# Mutating a minibinder against a Sphingomonas BLUF domain-containing protein

The target is a BLUF domain-containing protein from Sphingomonas.

Target sequence: MYRVIYVSRSLIGGQQGTLTSIVQAAAGRNRSATIAGMLWSDDHTFVQALEGEEAAVMITMPRILADHRHTDVEMVETRPIQAPRFGAWSMIKAGESALGDECGLFLVALAGMTDTPARRRMREVMMRSLH

Starting binder: MSKKERRERLLRRAKKMYNEAKASFLSKDPKKIFENEEDKEEYYADLAYIYAAYDAYLLLKDRLKR

Folding the sequences together gives this model.
């Protein structure tokens, strides 16, 4: 089982319809590939986590990296895992939902496990949403 | 929900996440952990997460008091 987490700059801003379309398409593909995960978003930043079989996750990554709806993609975590952390695929919007707060707290902790530019970038973004 | 109520919930959840990670880690048999390289890597990752979760809790606690 494999986990990938990345942070990127959104090129869609706060466009709600476009974000919904992105989430629905990702959910369909992830179910077909047996990939679980989440997409966190605010008006400026995406944070995504994917968990699944290594081959399935690695086949998915080139499509994500080529997606024109974001840029400046930085890998936060790329490693094997023994058990998944995320449930069914979901979209999490920054703000006042309990689920969004749960994911934000987890990502702040995960970013602190080691010190890299991508982890610092993600931690700053997530800390701003936890006010 | 009020700003104060959200802050209190965040702090409770952050502390709970740390306590849960610590309790799960302490329930593991150390002799079994060192039987293969994958289990050893997971052991050190779990330990790093516990320290990082506590640090995140303290950071949040300090920031939200201001």
């Amino acid at each position: 089982m494999y986990r990938v987490i990345y942070v990127s700059r959104s090129l869609i801003g706060g466009q709600q319809g476009t974000l919904t379309s992105i989430v629905q398409a990702a959910a369909g593909r992830n179910r077909s590939a047996t990939i679980a995960g989440m997409l966190w978003s605010d008006d400026h930043t995406f944070v995504q986590a994917l968990e699944g079989e290594e081959a399935a996750v690695m086949i998915t990554m080139p499509r994500i990296l080529a997606d024109h709806r974001h840029t400046d993609v930085e890998m936060v975590e790329t490693r094997p895992i023994q058990a998944p952390r995320f449930g069914a695929w979901s979209m999490i919007k920054a703000g006042e939902s309990a689920l969004g707060d749960e994911c934000g707290l987890f990502l702040v902790a995960l970013a602190g496990m080691t010190d890299t530019p991508a982890r610092r970038r993600m931690r700053e973004v997530m800390m701003r949403s936890l006010h | 929900m009020s700003k104060k109520e959200r802050r209190e919930r965040l702090l409770r959840r952050a502390k709970k996440m740390y306590n849960e990670a610590k309790a799960s880690f302490l329930s593991k048999d150390p002799k079994k952990i060192f039987e293969n390289e994958e289990d050893k890597e997971e052991y050190y990752a779990d330990l790093a997460y516990i320290y990082a979760a506590y640090d995140a809790y303290l950071l949040l606690k300090d920031r939200l008091k201001r």

Every structure and binding outcome here is a computed prediction, with no measurement behind it.

## Step 1: Glu42Lys

Glu42Lys decreases predicted affinity, so the starting design remains the incumbent, the best so far. Glu42, on binder helix 3, forms a salt bridge with target Arg79 and rests against target Gln82. Lysine still reaches Gln82 but loses the bridge, and placing a positive charge near an arginine probably adds to the cost.

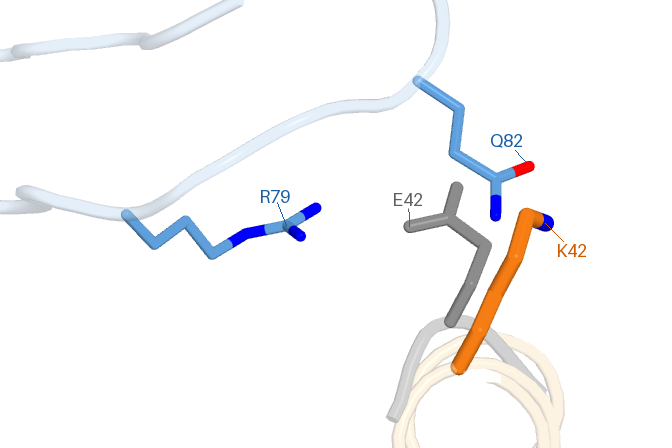
Glu42Lys beside target Arg79 and Gln82, with the old side chain in gray, the new one in orange and target residues in blue. These views use one predicted model apiece and draw its polar contacts as dashes; the text follows the consensus of the predictions, so the two can differ.

## Step 2: Arg13Met/Glu20Asp

Arg13Met/Glu20Asp is computed to be favorable and becomes the incumbent. On binder helix 1, Met13 gives up the arginine's salt bridge to target Glu102, stays against Glu102 and Leu105, and adds Asp101. Binder Ala14 now meets target Leu105 too. Position 20 has no lasting target contact before or after. A nonpolar partner may suit Leu105 better, but neither mutation is tested alone.

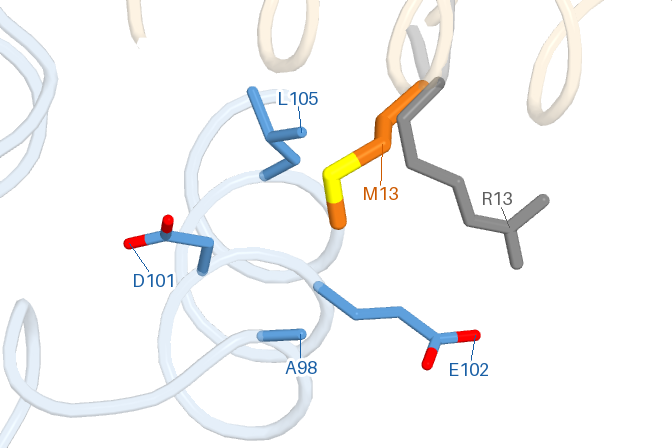
Arg13Met with target Ala98, Asp101, Glu102 and Leu105.

## Step 3: Met17Phe/Ala48Met

With Met17Phe/Ala48Met, the design is far less likely to bind, by the model, and both mutations are dropped. In the incumbent, Met17 on helix 1 lies against target Leu105 and Phe106, while Ala48 on helix 3 grazes target Met113. The variant cannot be placed reliably, so its contacts are unknown. A rigid ring may not fit where flexible Met17 does, though either enlargement could be responsible.

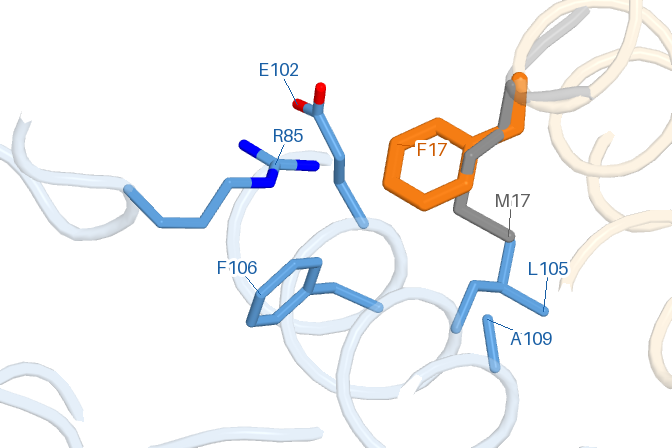
Met17Phe with target Arg85, Glu102, Leu105, Phe106 and Ala109.

## Step 4: Leu60Pro

Leu60Pro is predicted to destabilize the complex severely and is rejected. Binder Leu60 only brushes target Leu105, Met127 and Leu130, yet the proline variant has no dependable bound arrangement. Proline lacks the backbone amide hydrogen that helices rely on, so disruption of binder helix 3 is a likelier cause than the loss of such light contacts.

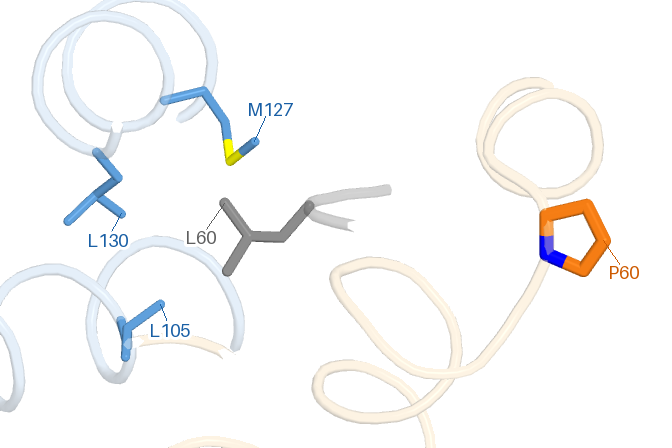
Leu60Pro overlaid on the earlier design's pose, with target Leu105, Met127 and Leu130.

## Step 5: Tyr49Phe

Tyr49Phe increases predicted affinity and joins the incumbent. Tyr49, on binder helix 3, sits against target Phe106, Ala109 and Met113. Phenylalanine keeps those partners and adds target Leu110, while binder Met17 gains target Ala109. The side chains differ only by a hydroxyl, which suggests that this hydrophobic patch prefers a ring with no polar group to bury.

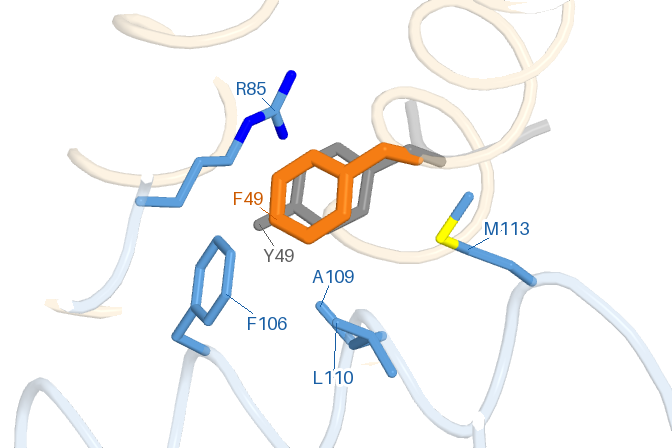
Tyr49Phe with target Arg85, Phe106, Ala109, Leu110 and Met113.

## Step 6: Leu10Ile

Leu10Ile scores about level with the incumbent, which keeps its leucine. On binder helix 1, both isomers touch target Asp101 and Leu130, and isoleucine also reaches target Leu105. Their similar size and hydrophobicity may explain the tie. An added contact need not bring a predicted gain.

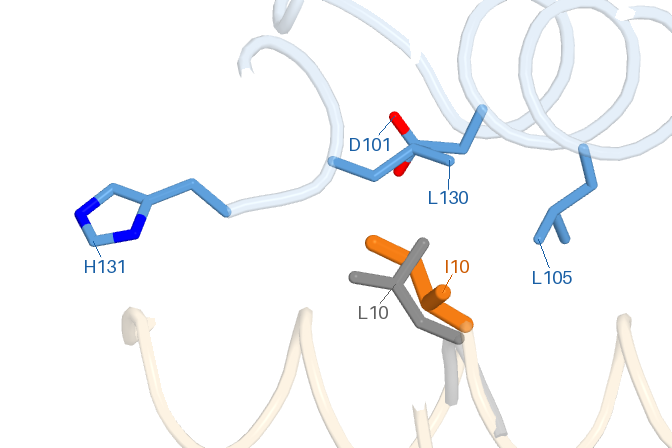
Leu10Ile with target Asp101, Leu105, Leu130 and His131.

## Step 7: Asp62Glu

Asp62Glu is computed to be roughly neutral and is not carried forward. Neither side chain at this site on binder helix 3 engages the target consistently. Lengthening it while preserving its charge presumably changes little at the interface.

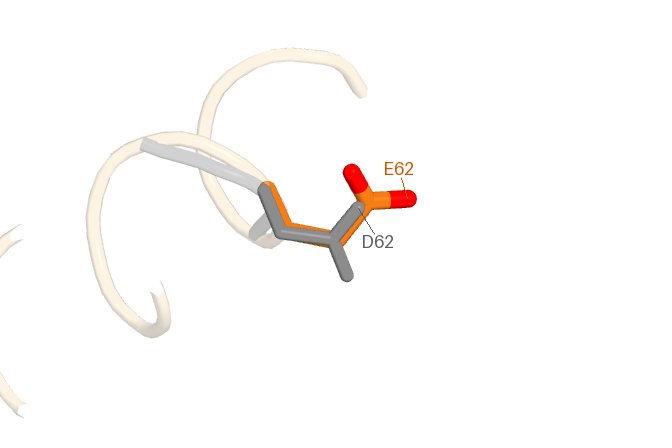
Asp62Glu, with no target residue near enough to draw.

## Step 8: Ala53Thr/Leu64Pro

Ala53Thr/Leu64Pro scores below the incumbent and is discarded. Both sites lie on binder helix 3, where position 53 skims target Ala109 before and after. Pro64 loses the leucine's contact with target His131, and binder Leu59 comes away from target Met127.

New contacts from binder Leu10 and Leu60 to target Leu105, and from binder Met13 to target Ala98, do not compensate. Proline may disturb the end of the helix, but threonine also suits helices less well than alanine, so the cause stays open.

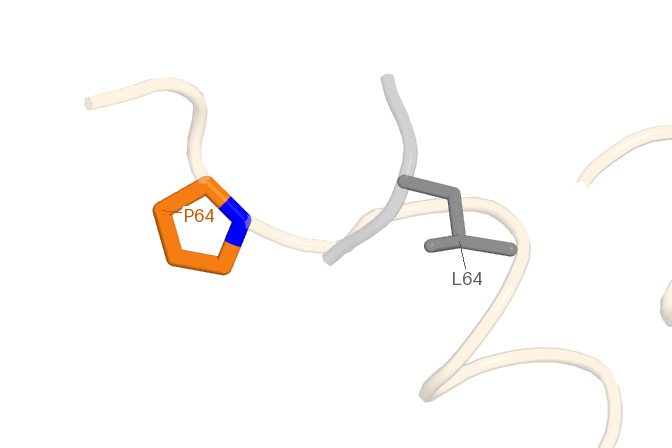
Leu64Pro, with the old binder overlaid on the new pose and no target residue near enough to draw.

## Step 9: Ala48Tyr

Ala48Tyr leaves predicted affinity essentially unchanged, so alanine stays. Binder Ala48 rests on target Met113, whereas the much larger tyrosine makes only glancing contact with it. The site seems to tolerate bulk without using it. That points toward Met17Phe as the problem in step 3, although tyrosine is an imperfect stand-in for methionine.

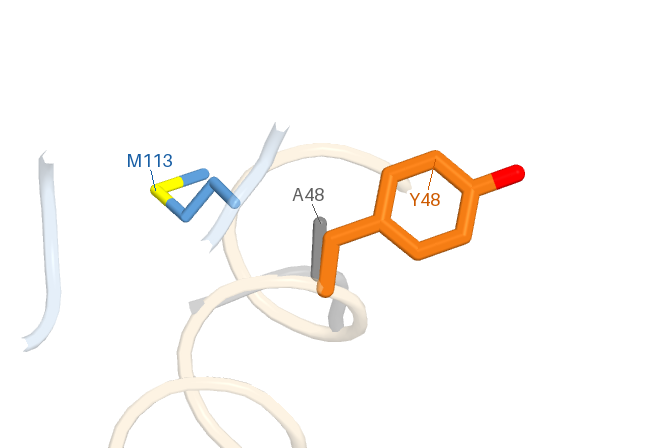
Ala48Tyr with target Met113.

## Step 10: Leu60Met

Leu60Met is predicted to stabilize the complex and gives a new incumbent. Where the binder's leucine only brushes the target, methionine settles against target Leu105 and Met127. Its longer, unbranched chain plausibly reaches this nonpolar surface more easily.

Contacts shift elsewhere too. Binder Lys3 gains a hydrogen bond to target His131 as binder Leu64 leaves that residue, and binder Arg6 adds a hydrogen bond to the backbone of target Gly95 and contact with target Glu96. Some of the benefit may come from these adjustments.

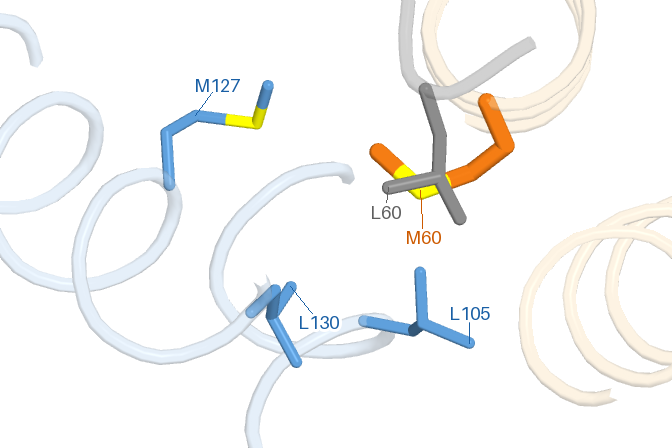
Leu60Met with target Leu105, Met127 and Leu130.

## Step 11: Ala53Val/Leu59Thr

With Ala53Val/Leu59Thr, predicted affinity decreases sharply, and the incumbent stands. The local contacts do not explain this: binder Val53 meets target Ala109 more fully, Thr59 keeps the leucine's contact with target Met127, and binder Asp55 gains a salt bridge to target Arg123.

Farther away, binder Lys3 and Arg6 lose the contacts acquired in step 10. Valine and threonine both branch near the backbone and may strain helix 3 or shift its seating, but their effects cannot be separated.

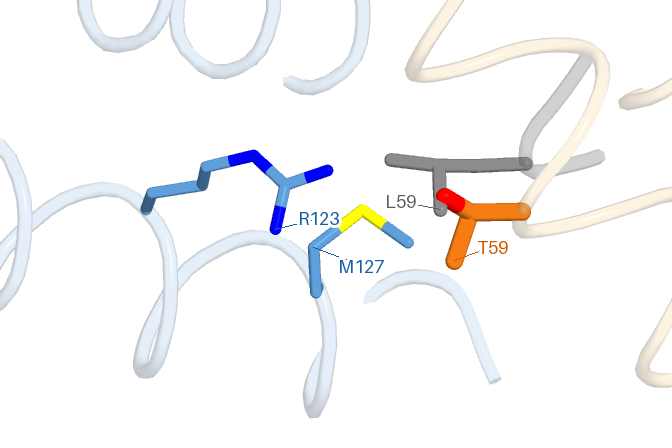
Leu59Thr with target Arg123 and Met127.

## Step 12: Ala45Thr/Phe49Tyr

Ala45Thr/Phe49Tyr is computed to be unfavorable and is set aside. Position 45, on binder helix 3, stays in marginal contact with target Arg79 and Met113. Restoring binder Tyr49 loses target Leu110, while binder Met17 and Ala48 lose their packing against target Ala109 and Met113, respectively. This largely reverses step 5, which isolates the hydroxyl, so tyrosine is the likelier cause.

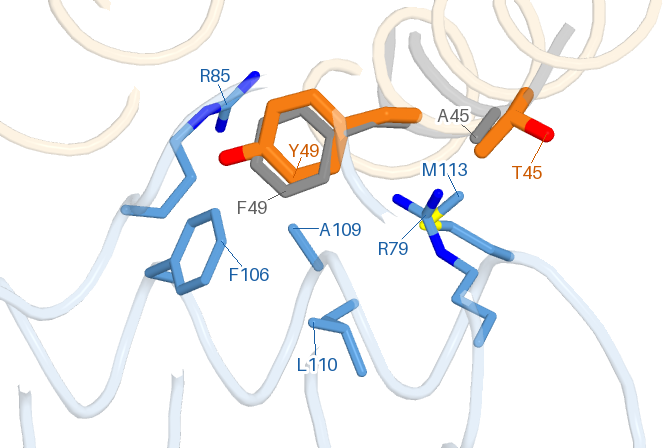
Ala45Thr/Phe49Tyr with target Arg79, Arg85, Phe106, Ala109, Leu110 and Met113.

## Step 13: Ala45Val/Phe49Leu

Ala45Val/Phe49Leu scores far below the incumbent and is not kept. The model finds no trustworthy placement from which to read new contacts. Leucine is hydrophobic but lacks the broad ring with which binder Phe49 covers target Phe106, Ala109, Leu110 and Met113. It may leave that patch underfilled, although the valine could also contribute.

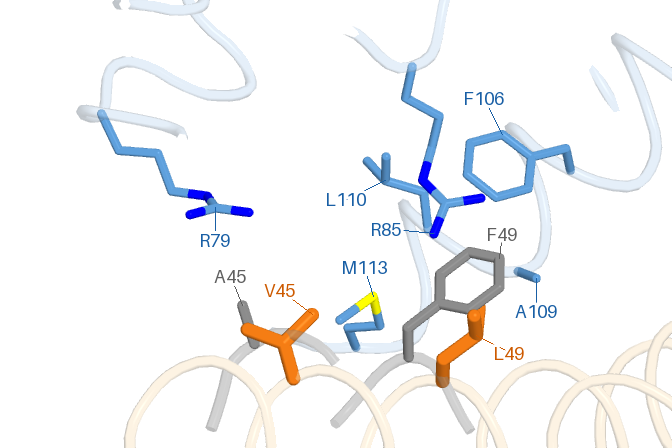
Ala45Val/Phe49Leu with target Arg79, Arg85, Phe106, Ala109, Leu110 and Met113.

## Step 14: Ala45Ile

The Ala45Ile variant is about as likely to bind as the incumbent, by the model, and is not adopted. Isoleucine turns the binder's faint touch on target Arg79 into fuller packing and no longer reaches target Met113. Since a branched side chain is tolerated here, the losses in steps 12 and 13 more probably arise at binder position 49.

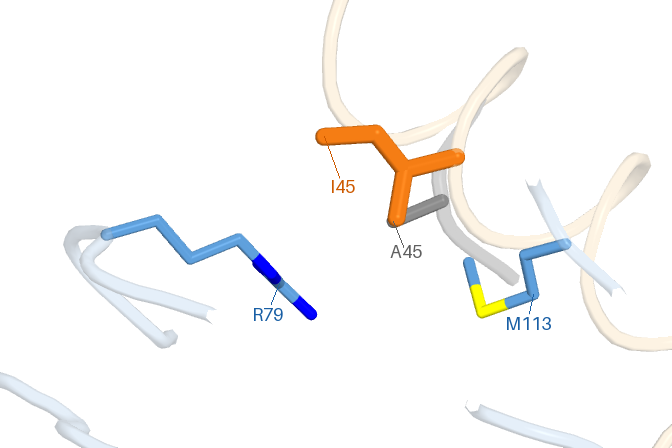
Ala45Ile with target Arg79 and Met113.

## Step 15: Phe49Asn

Phe49Asn is predicted to destabilize the complex greatly, so phenylalanine stays. A small polar amide replaces the binder's ring at the patch around target Phe106 and Leu110, and no reliable docking emerges. This time the mutation stands alone, which strengthens the inference that the site needs a large nonpolar side chain.

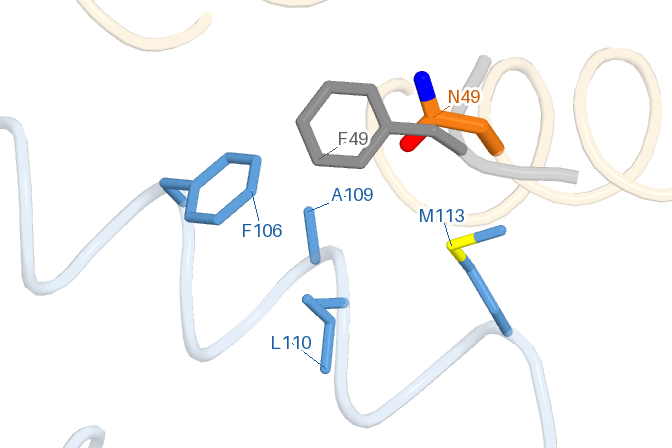
Phe49Asn with target Phe106, Ala109, Leu110 and Met113.

## Step 16: Ala52Gly

Ala52Gly makes little difference to predicted affinity, and the incumbent is retained. Removing this methyl group from binder helix 3 loosens contact with target Ala109, Gly112 and Met113. Binder Lys3 also loses its hydrogen bond to target His131, and binder Met13 parts from target Ala98 and Leu105. In exchange, binder Asp55 forms a salt bridge with target Arg123 and binder Ala56 meets target Val108. The gains and losses may roughly cancel.

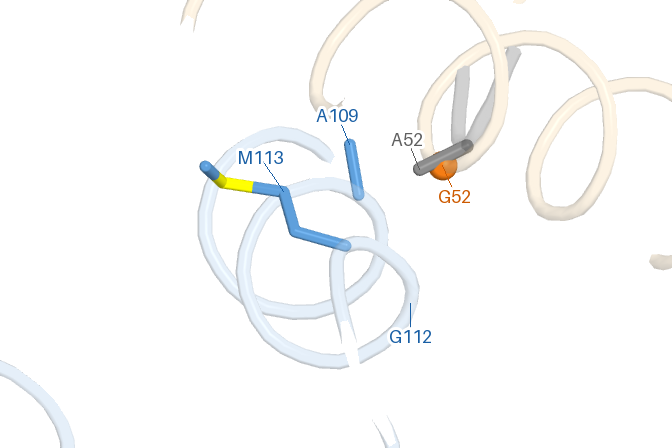
Ala52Gly with target Ala109, Gly112 and Met113.

## The final design: Arg13Met/Glu20Asp/Tyr49Phe/Leu60Met

The best design overall is the incumbent from step 10, which also carries the mutations of steps 2 and 5. By the model, it is far more likely to bind than the starting design, and its interface is predicted with confidence.

Final binder: MSKKERRERLLRMAKKMYNDAKASFLSKDPKKIFENEEDKEEYYADLAFIYAAYDAYLLMKDRLKR

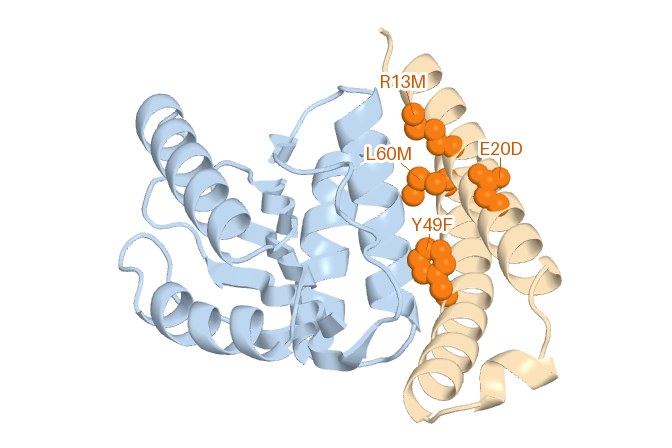
The whole final complex, with the target in pale blue, the binder in pale orange and side chains that differ from the start as orange spheres.

## What this target wants from a binder

The predictions favor nonpolar coverage of the target's helical surface at Leu105, Phe106, Ala109, Leu110, Met113 and Met127. The clearest preferences in the binder are phenylalanine at 49, over tyrosine, asparagine and probably leucine, and methionine at 60, over leucine. Binder Met13 and Met17 add flexible packing around target Leu105, though the evidence for both comes from paired mutations.

Around this core, the predictions favor keeping binder Glu42 opposite target Arg79. The modelled complex also pairs binder Arg6 and Arg9 with target Asp101, and binder Asp46 with target Arg85, although no step tests these salt bridges.

The single mutations tried at binder positions 10, 45, 48, 52 and 62 offer no clear predicted gain. The predictions argue against a positive charge at binder position 42, a polar group at 49 and proline in helix 3. With less certainty, because each comes paired with another mutation, they also disfavor phenylalanine at 17 and side chains that branch near the backbone at 53 and 59.